Side-chain changes in a nanobody against a response regulator receiver domain

The starting design was a nanobody (VHH) that could not be placed reliably on its target, a response regulator receiver domain from Alphaproteobacteria. The structures and effects described here were all computed, with each modelled complex judged at its interface, and none was measured.

Target: MAQVAVVSAVLIVEDEVFTREMAKMLVEEWGYHAHSASDADEAFAVLRSQTPINVLFTDIYLKKQVLGGLDVAREAVRRWPDIRVLYTTGNAASETLREQFVPGAGFIPKPYSPDQLKAALDGLTVQ

Starting nanobody: QVQLQESGGGLVQPGGSLRLSCAASGSISDVPIVGWYRQAPGKQREPVAISLNPDRQLYAEPVKGRFTISRDNAQNKVYLQMNSLKPEDTAVYYCWLEYRRDGLSSWGQGTQVTVSS

Backbone model:
């Protein structure tokens, strides 16, 4: 009997409904398990649960918490050191902003194409 | 790879309607996600409406309630009905599709929509 393949889980953190739902649809279509959060507090709740998360995909700027995506990423790495992080933002990703990224994180600018997101996620997951 | 060709753009007054059409060179019945993007002058291309096969549609907030995406798998076409048009809807509109194997998007050439008095 064949083993069930390991499926990577992605936590999507995005405060804009259309962007969050689009990302969830794409990620699930590509065979990942998708979880979503609309703000940093929801993201923390998922990260603190028993739900395994392999990749955090977070907007840097969240409406309720300016730079909240940076805070979520730091907490994610603190709790799960092997978690992979992918940042996105509609603003220019200045050198100053990139200096605040967790080590080894990826980045895609908004608006991103479906193929940009897929390549970034596939590049972060070991399969 | 499916080739896409948009049509139906043009000049329209505020409050008017347009129906965009996207003709695919092959079958779209097995394509899970199709959609429309737009690019306004001086801005980056952004998603507007998405249709998931089999039956879920999502709309960007500025167009919700005014735009409707649909598809005709028998004719291999995707449509965007645009009602109550506003000057901020002025953009080049692109049809696209996404398929799972390699994550590539197929894009049309774009059709210009101009909403002006």
């Amino acid at each position: 009997m064949a083993q069930v393949a390991v499926v990577s889980a992605v936590l999507i953190v995005e405060d804009e409904v259309f962007t969050r739902e689009m990302a969830k649809m794409l990620v699930e279509e590509w065979g990942y398990h998708a979880h979503s959060a609309s703000d940093a507090d929801e993201a923390f709740a998922v990260l603190r649960s028993q739900t395994p998360i392999n990749v955090l995909f977070t907007d840097i700027y969240l409406k309720k918490q300016v730079l909240g995506g940076l805070d979520v990423a730091r907490e994610a790495v603190r709790r799960w050191p092997d978690i992979r992080v992918l940042y996105t933002t509609g603003n220019a990703a200045s050198e100053t902003l990139r200096e605040q990224f967790v080590p080894g994180a990826g980045f895609i600018p908004k608006p991103y194409s479906p193929d940009q997101l897929k390549a970034a996620l596939d590049g972060l997951t070991v399969q | 790879q499916v080739q896409l060709q948009e049509s139906g753009g043009g000049l329209v007054q505020p409050g008017g309607s347009l129906r965009l059409s996207c003709a695919a060179s092959g079958s779209i019945s097995d394509v899970p996600i199709v959609g429309w993007y737009r690019q306004a002058p001086g801005k980056q291309r952004e998603p507007v409406a998405i249709s998931l096969n089999p039956d879920r549609q999502l709309y960007a907030e500025p167009v919700k309630g005014r735009f409707t995406i649909s598809r005709d798998n028998a004719q291999n076409k995707v449509y965007l009905q645009m009602n109550s048009l506003k000057p901020e809807d002025t953009a080049v509109y692109y049809c696209w599709l996404e398929y799972r194997r390699d994550g590539l998007s197929s894009w049309g050439q774009g059709t210009q929509v101009t909403v002006s008095s």

Residues are numbered sequentially along each chain, not by an antibody scheme. Every change was made in the nanobody, and each mutant was compared with the template, the best design up to that point.

The first mutant was E98L, in CDR3, where the glutamate had no contacts that could be assigned. Predicted affinity rose sharply, and this became the template. L98 lay against target E29 and W30. The likely reason was that leucine offered the tryptophan a nonpolar partner while removing a negative charge beside E29.

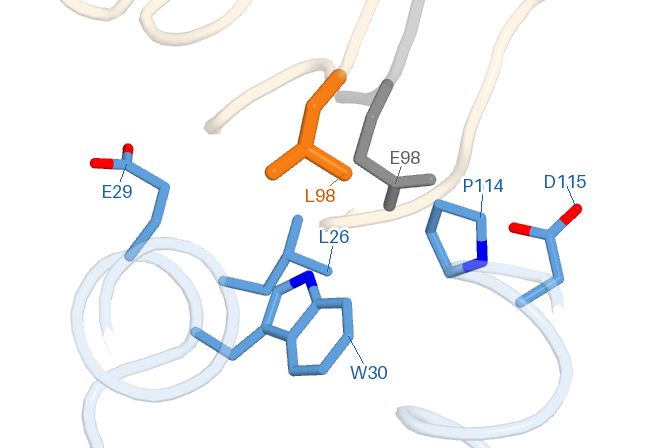
E98L near target E29 and W30, with the old side chain gray, the new one orange and target residues blue. These views use one predicted model apiece and draw its polar contacts as dashes; a bond that most other predictions lack is treated as absent in the text.

L104F+S105T changed CDR3 at L104, which had no stable contact, and S105, which hydrogen-bonded to target D115. Predicted binding was reduced. T105 kept the bond and F104 found no lasting partner. Nanobody E61 now approached target E16, and repulsion between these acids may have contributed.

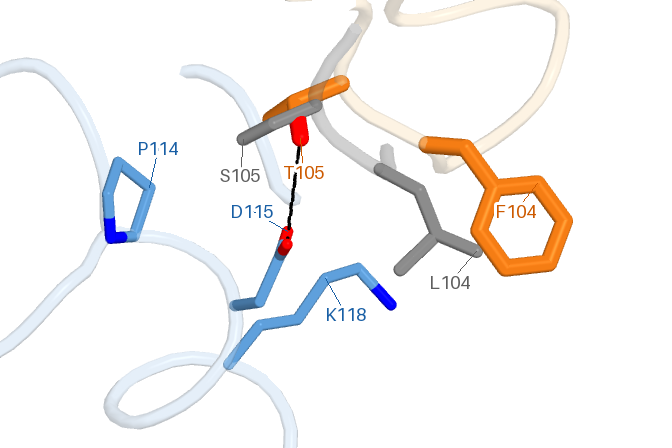
L104F+S105T with target P114, D115 and K118.

L58M+S105L replaced the same serine along with CDR2 residue L58, which rested on target F18, E21 and M25. This mutant came out far behind in the prediction. Its placement became uncertain, leaving no contacts to explain the loss or divide it between the changes.

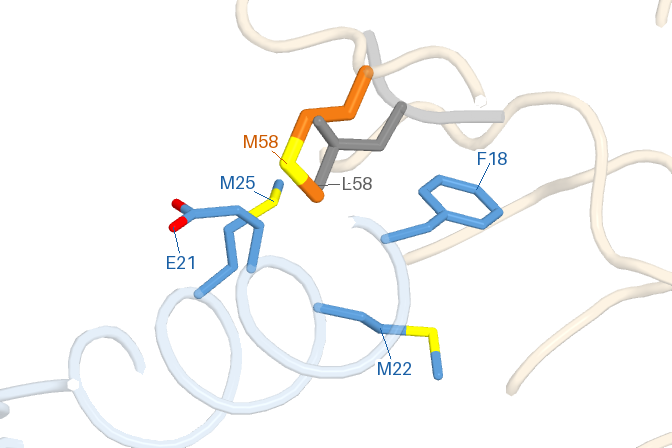
L58M with target F18, E21, M22 and M25.

L58F+L104V put an aromatic ring in place of that CDR2 leucine and shortened the unengaged L104. The calculation strongly disfavored it. F58 touched the same target residues as leucine had, and V104 remained unengaged. Nanobody E61 again neared target E16, but the contacts otherwise did little to explain so large a drop.

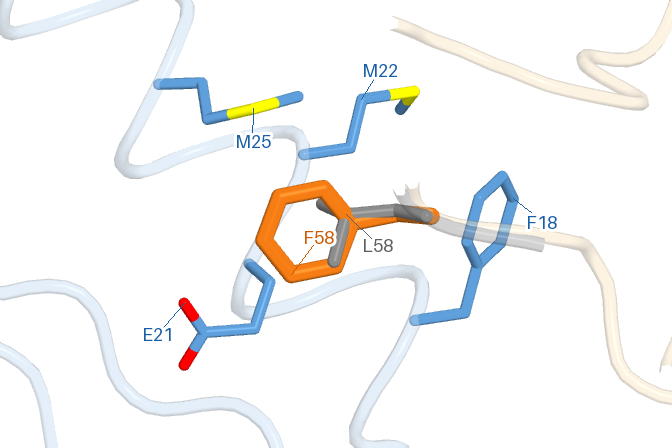
L58F with target F18, E21, M22 and M25.

L58R, made alone, introduced a positive charge where leucine met target F18, E21 and M25. Predicted binding was essentially unchanged, and the template stayed. R58 lost M25, kept F18 and formed a salt bridge with E21, while nanobody R56 lost its own bridge to E21. One arginine had apparently just displaced another.

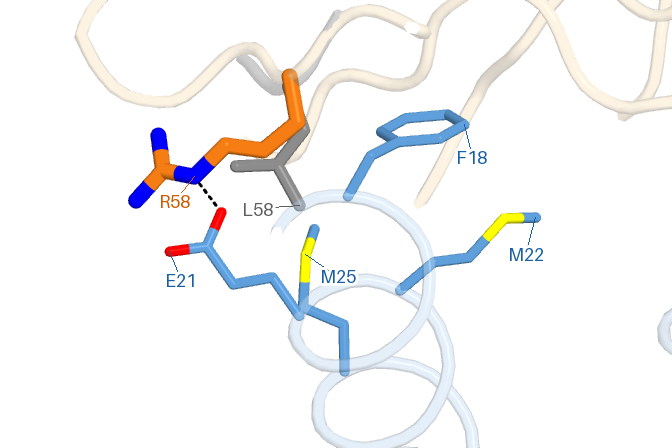
L58R with target F18, E21, M22 and M25.

L52K changed a CDR2 leucine that leaned on target M25. Predicted binding improved, and the change joined E98L in the template. K52 kept the M25 contact and added a salt bridge to target E29, while nanobody L58 reached target M22. Lysine probably suited this spot because its hydrocarbon stem could cover the methionine while its charged tip met the acid.

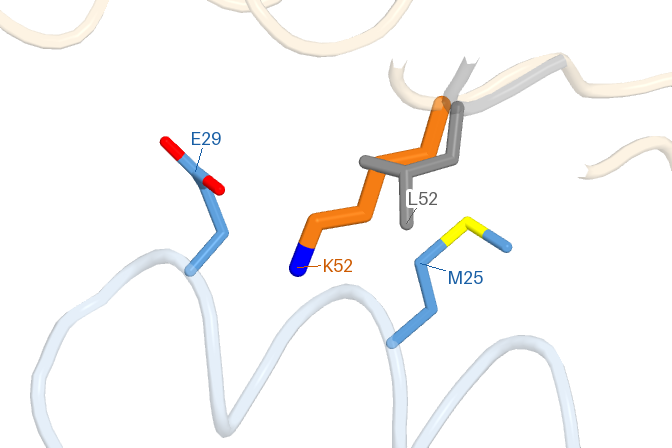
L52K with target M25 and E29.

Y99W+S105I altered CDR3 at Y99, which had no persistent contact, and at S105, the hydrogen-bond partner of target D115. The pair was predicted to strengthen binding, and both changes were carried forward. I105 gave up the bond and nestled against target P114 and D115, whereas W99 stayed unengaged. Nanobody I33 gained target L26, and framework Y37 touched target S113 and hydrogen-bonded to the backbone of target Y112. This suggested better seating of the whole face, although neither change could be credited alone.

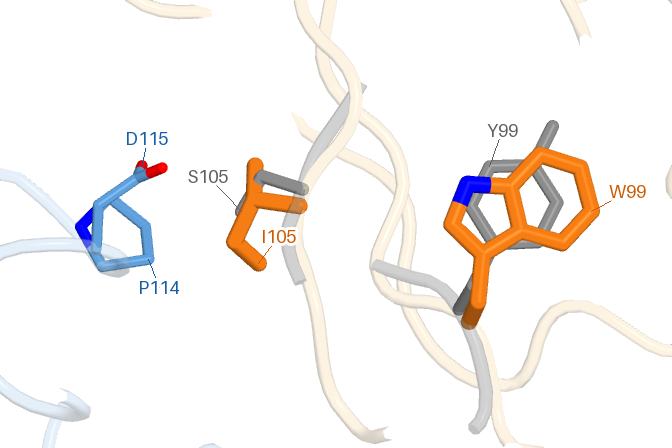
Y99W+S105I with target P114 and D115.

P32T+L58I changed CDR1 residue P32, which abutted target E29, and L58, which lay on target F18, E21 and M25. The prediction came out about level, and neither change was kept. T32 added a hydrogen bond to E29, and I58 extended the leucine's contacts to target M22. A hydrogen bond at an exposed site may gain little, since it replaces bonds to water.

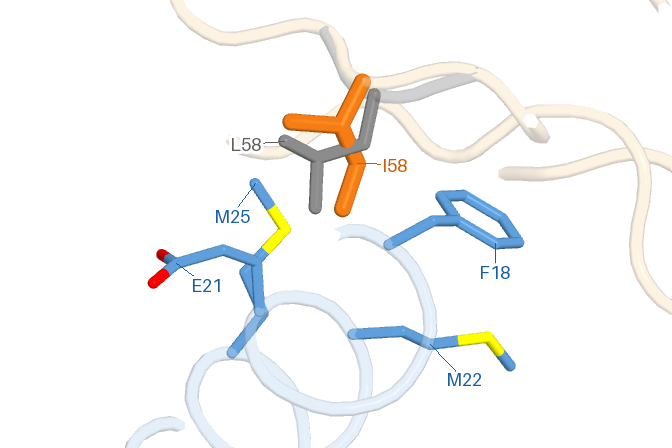
L58I with target F18, E21, M22 and M25.

K52W replaced the lysine that covered target M25 and paired with target E29. Predicted affinity fell. W52 touched both residues and hydrogen-bonded to E29, and nanobody I50 gained target F18, but the salt bridge was gone. Lysine had now outperformed both leucine and tryptophan, suggesting that charge mattered more here than bulk.

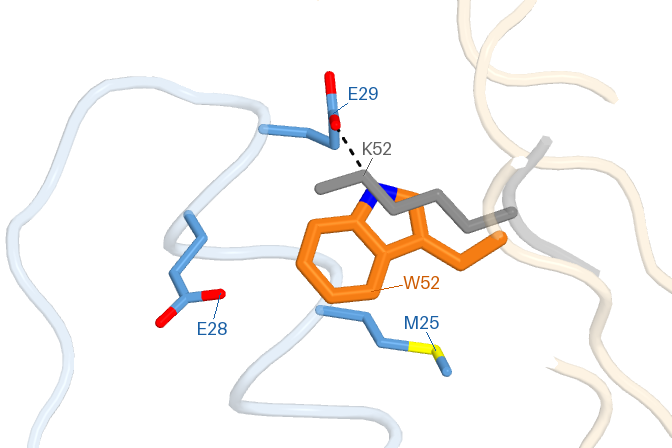
K52W with target M25, E28 and E29.

G103T+I105L changed CDR3 at G103, which made a backbone hydrogen bond with target W30, and I105, which sat against target P114 and D115. The mutant was predicted to weaken binding. T103 touched target K118 instead of bonding to W30, and L105 held no stable contact. Nanobody I33 also lost target L26, and nanobody L104 lost a contact the template made with K118. The loop had probably settled differently, though either change could have been responsible.

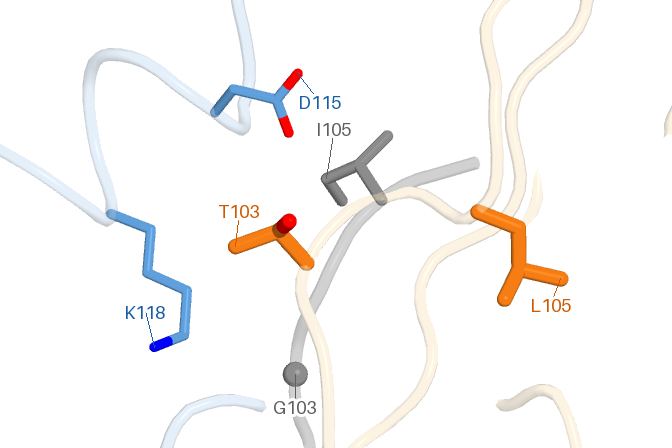
G103T+I105L near target D115 and K118, with the old nanobody laid onto the new pose.

I50W+L98V enlarged CDR2 residue I50, which covered target M22, M25 and L26, and shortened L98, next to target E29 and W30. Predicted affinity fell steeply. W50 reached target F18 and E21 but left L26, while V98 only grazed L26, E29 and W30. Nanobody K52 lost its salt bridge, and nanobody R56 and L58 both lost M25. Tryptophan may have wedged the surfaces apart, valine may have been too short, or both.

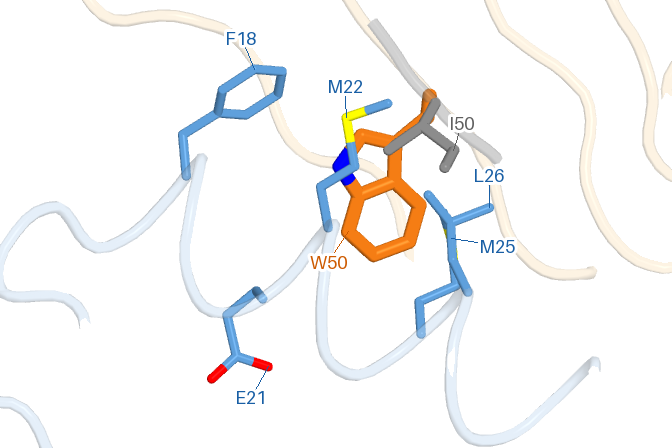
I50W with target F18, E21, M22, M25 and L26.

G103F, on its own, placed a large side chain on the glycine that bonded to target W30. Predicted binding stayed about the same, and the template was retained. F103 traded the hydrogen bond for packing against target W30 and K118, while nanobody L104 lost K118. The gains and losses seemed to cancel, so glycine was not essential here.

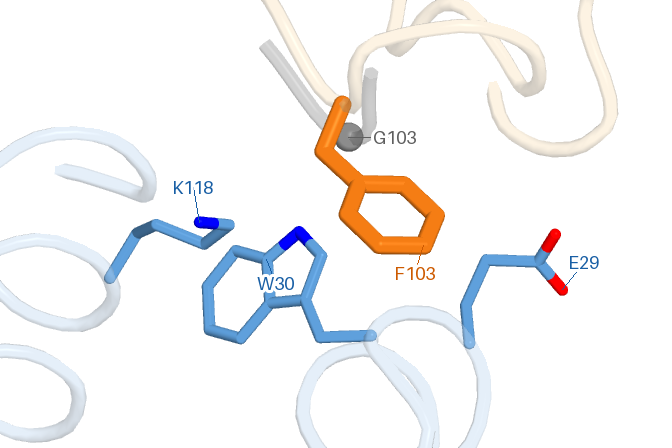
G103F with target E29, W30 and K118.

I33T+Y59L changed CDR1 residue I33, which spanned target M25, L26 and E29, and CDR2 residue Y59, which only brushed target F18. It came out behind in the prediction. T33 retained just a faint contact with E29, L59 still brushed F18, and nanobody E61 drew near target E16. Lost nonpolar cover for M25 and L26 was a plausible cause, though I33T was not tested alone.

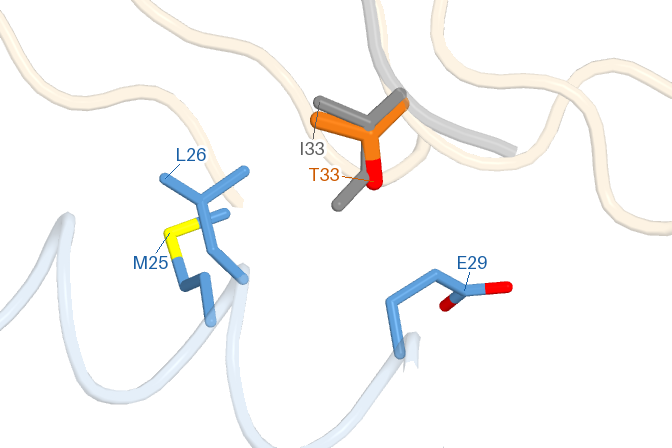
I33T with target M25, L26 and E29.

R56I removed the CDR2 arginine that paired with target E21 and touched target M25. The calculation showed no clear preference, and the arginine stayed. I56 kept only the M25 contact. As with L58R, the result implied that a salt bridge to E21 offered little net benefit.

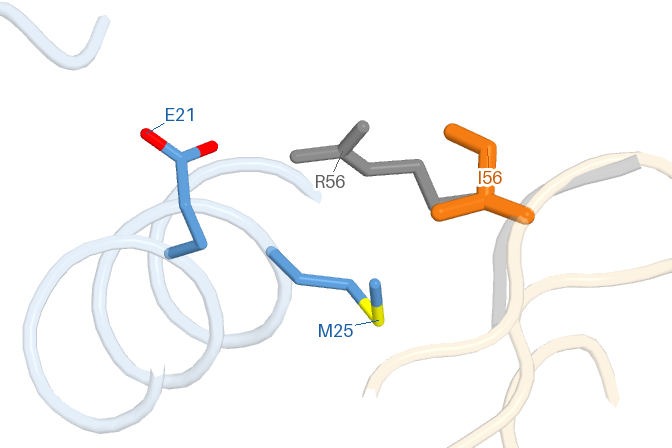
R56I with target E21 and M25.

D102T+L104A changed CDR3 at D102, which skimmed target K118, and L104, which pressed against it. Predicted affinity hardly moved, and neither change was adopted. Both new residues touched K118 only lightly, suggesting that this edge of the interface contributed little.

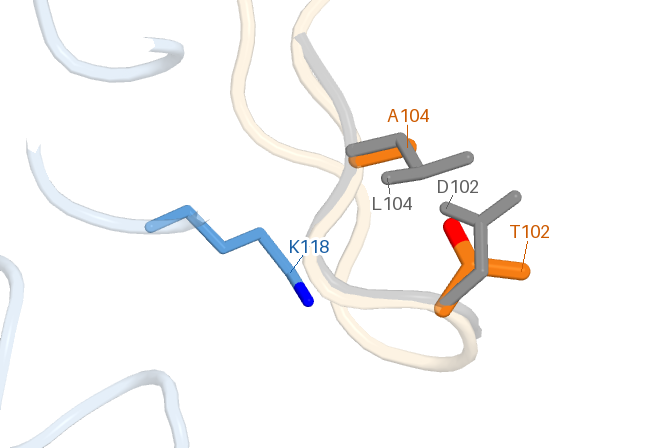
D102T+L104A with target K118.

The best design overall was L52K+E98L+Y99W+S105I. It came out far ahead of the start in the prediction, and its interface was modelled with confidence.

Final nanobody: QVQLQESGGGLVQPGGSLRLSCAASGSISDVPIVGWYRQAPGKQREPVAISKNPDRQLYAEPVKGRFTISRDNAQNKVYLQMNSLKPEDTAVYYCWLLWRRDGLISWGQGTQVTVSS

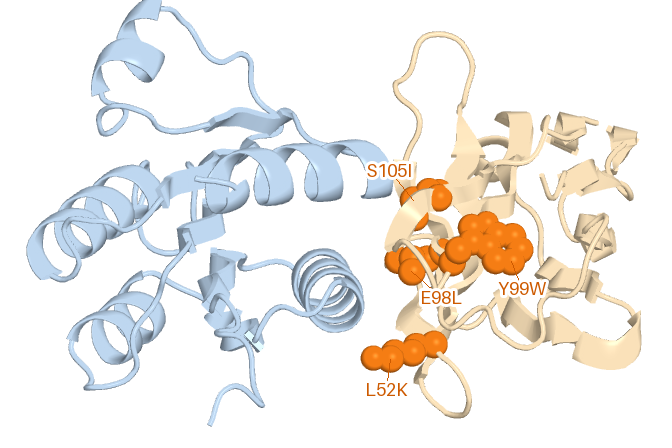
The final complex, with the target pale blue, the nanobody pale orange and the side chains that differ from the start as orange spheres.

On this target, the predictions favored nonpolar cover for the helical face bearing F18, M22, M25, L26 and W30. Medium-sized aliphatic side chains on the nanobody supplied much of it: leucine at 98, the clearest single gain, with isoleucine at 33 and 50 and leucine at 58. A positive charge at nanobody position 52 was favored beside target E29, which also paired with nanobody R100. The neighboring target stretch from P111 to D115 was met by nanobody Y37, Q44, E46, W96 and W107, none of which was varied, and by I105, which was favored in combination with W99.

The calculation was largely indifferent to salt bridges with target E21 and to the details of packing around target K118. It disfavored glutamate at nanobody position 98 and giving up the charge at 52. Paired changes also argued, less directly, against aromatic bulk at 50 or 58, smaller residues at 33 or 98, leucine at 105, and poses that brought nanobody E61 close to target E16.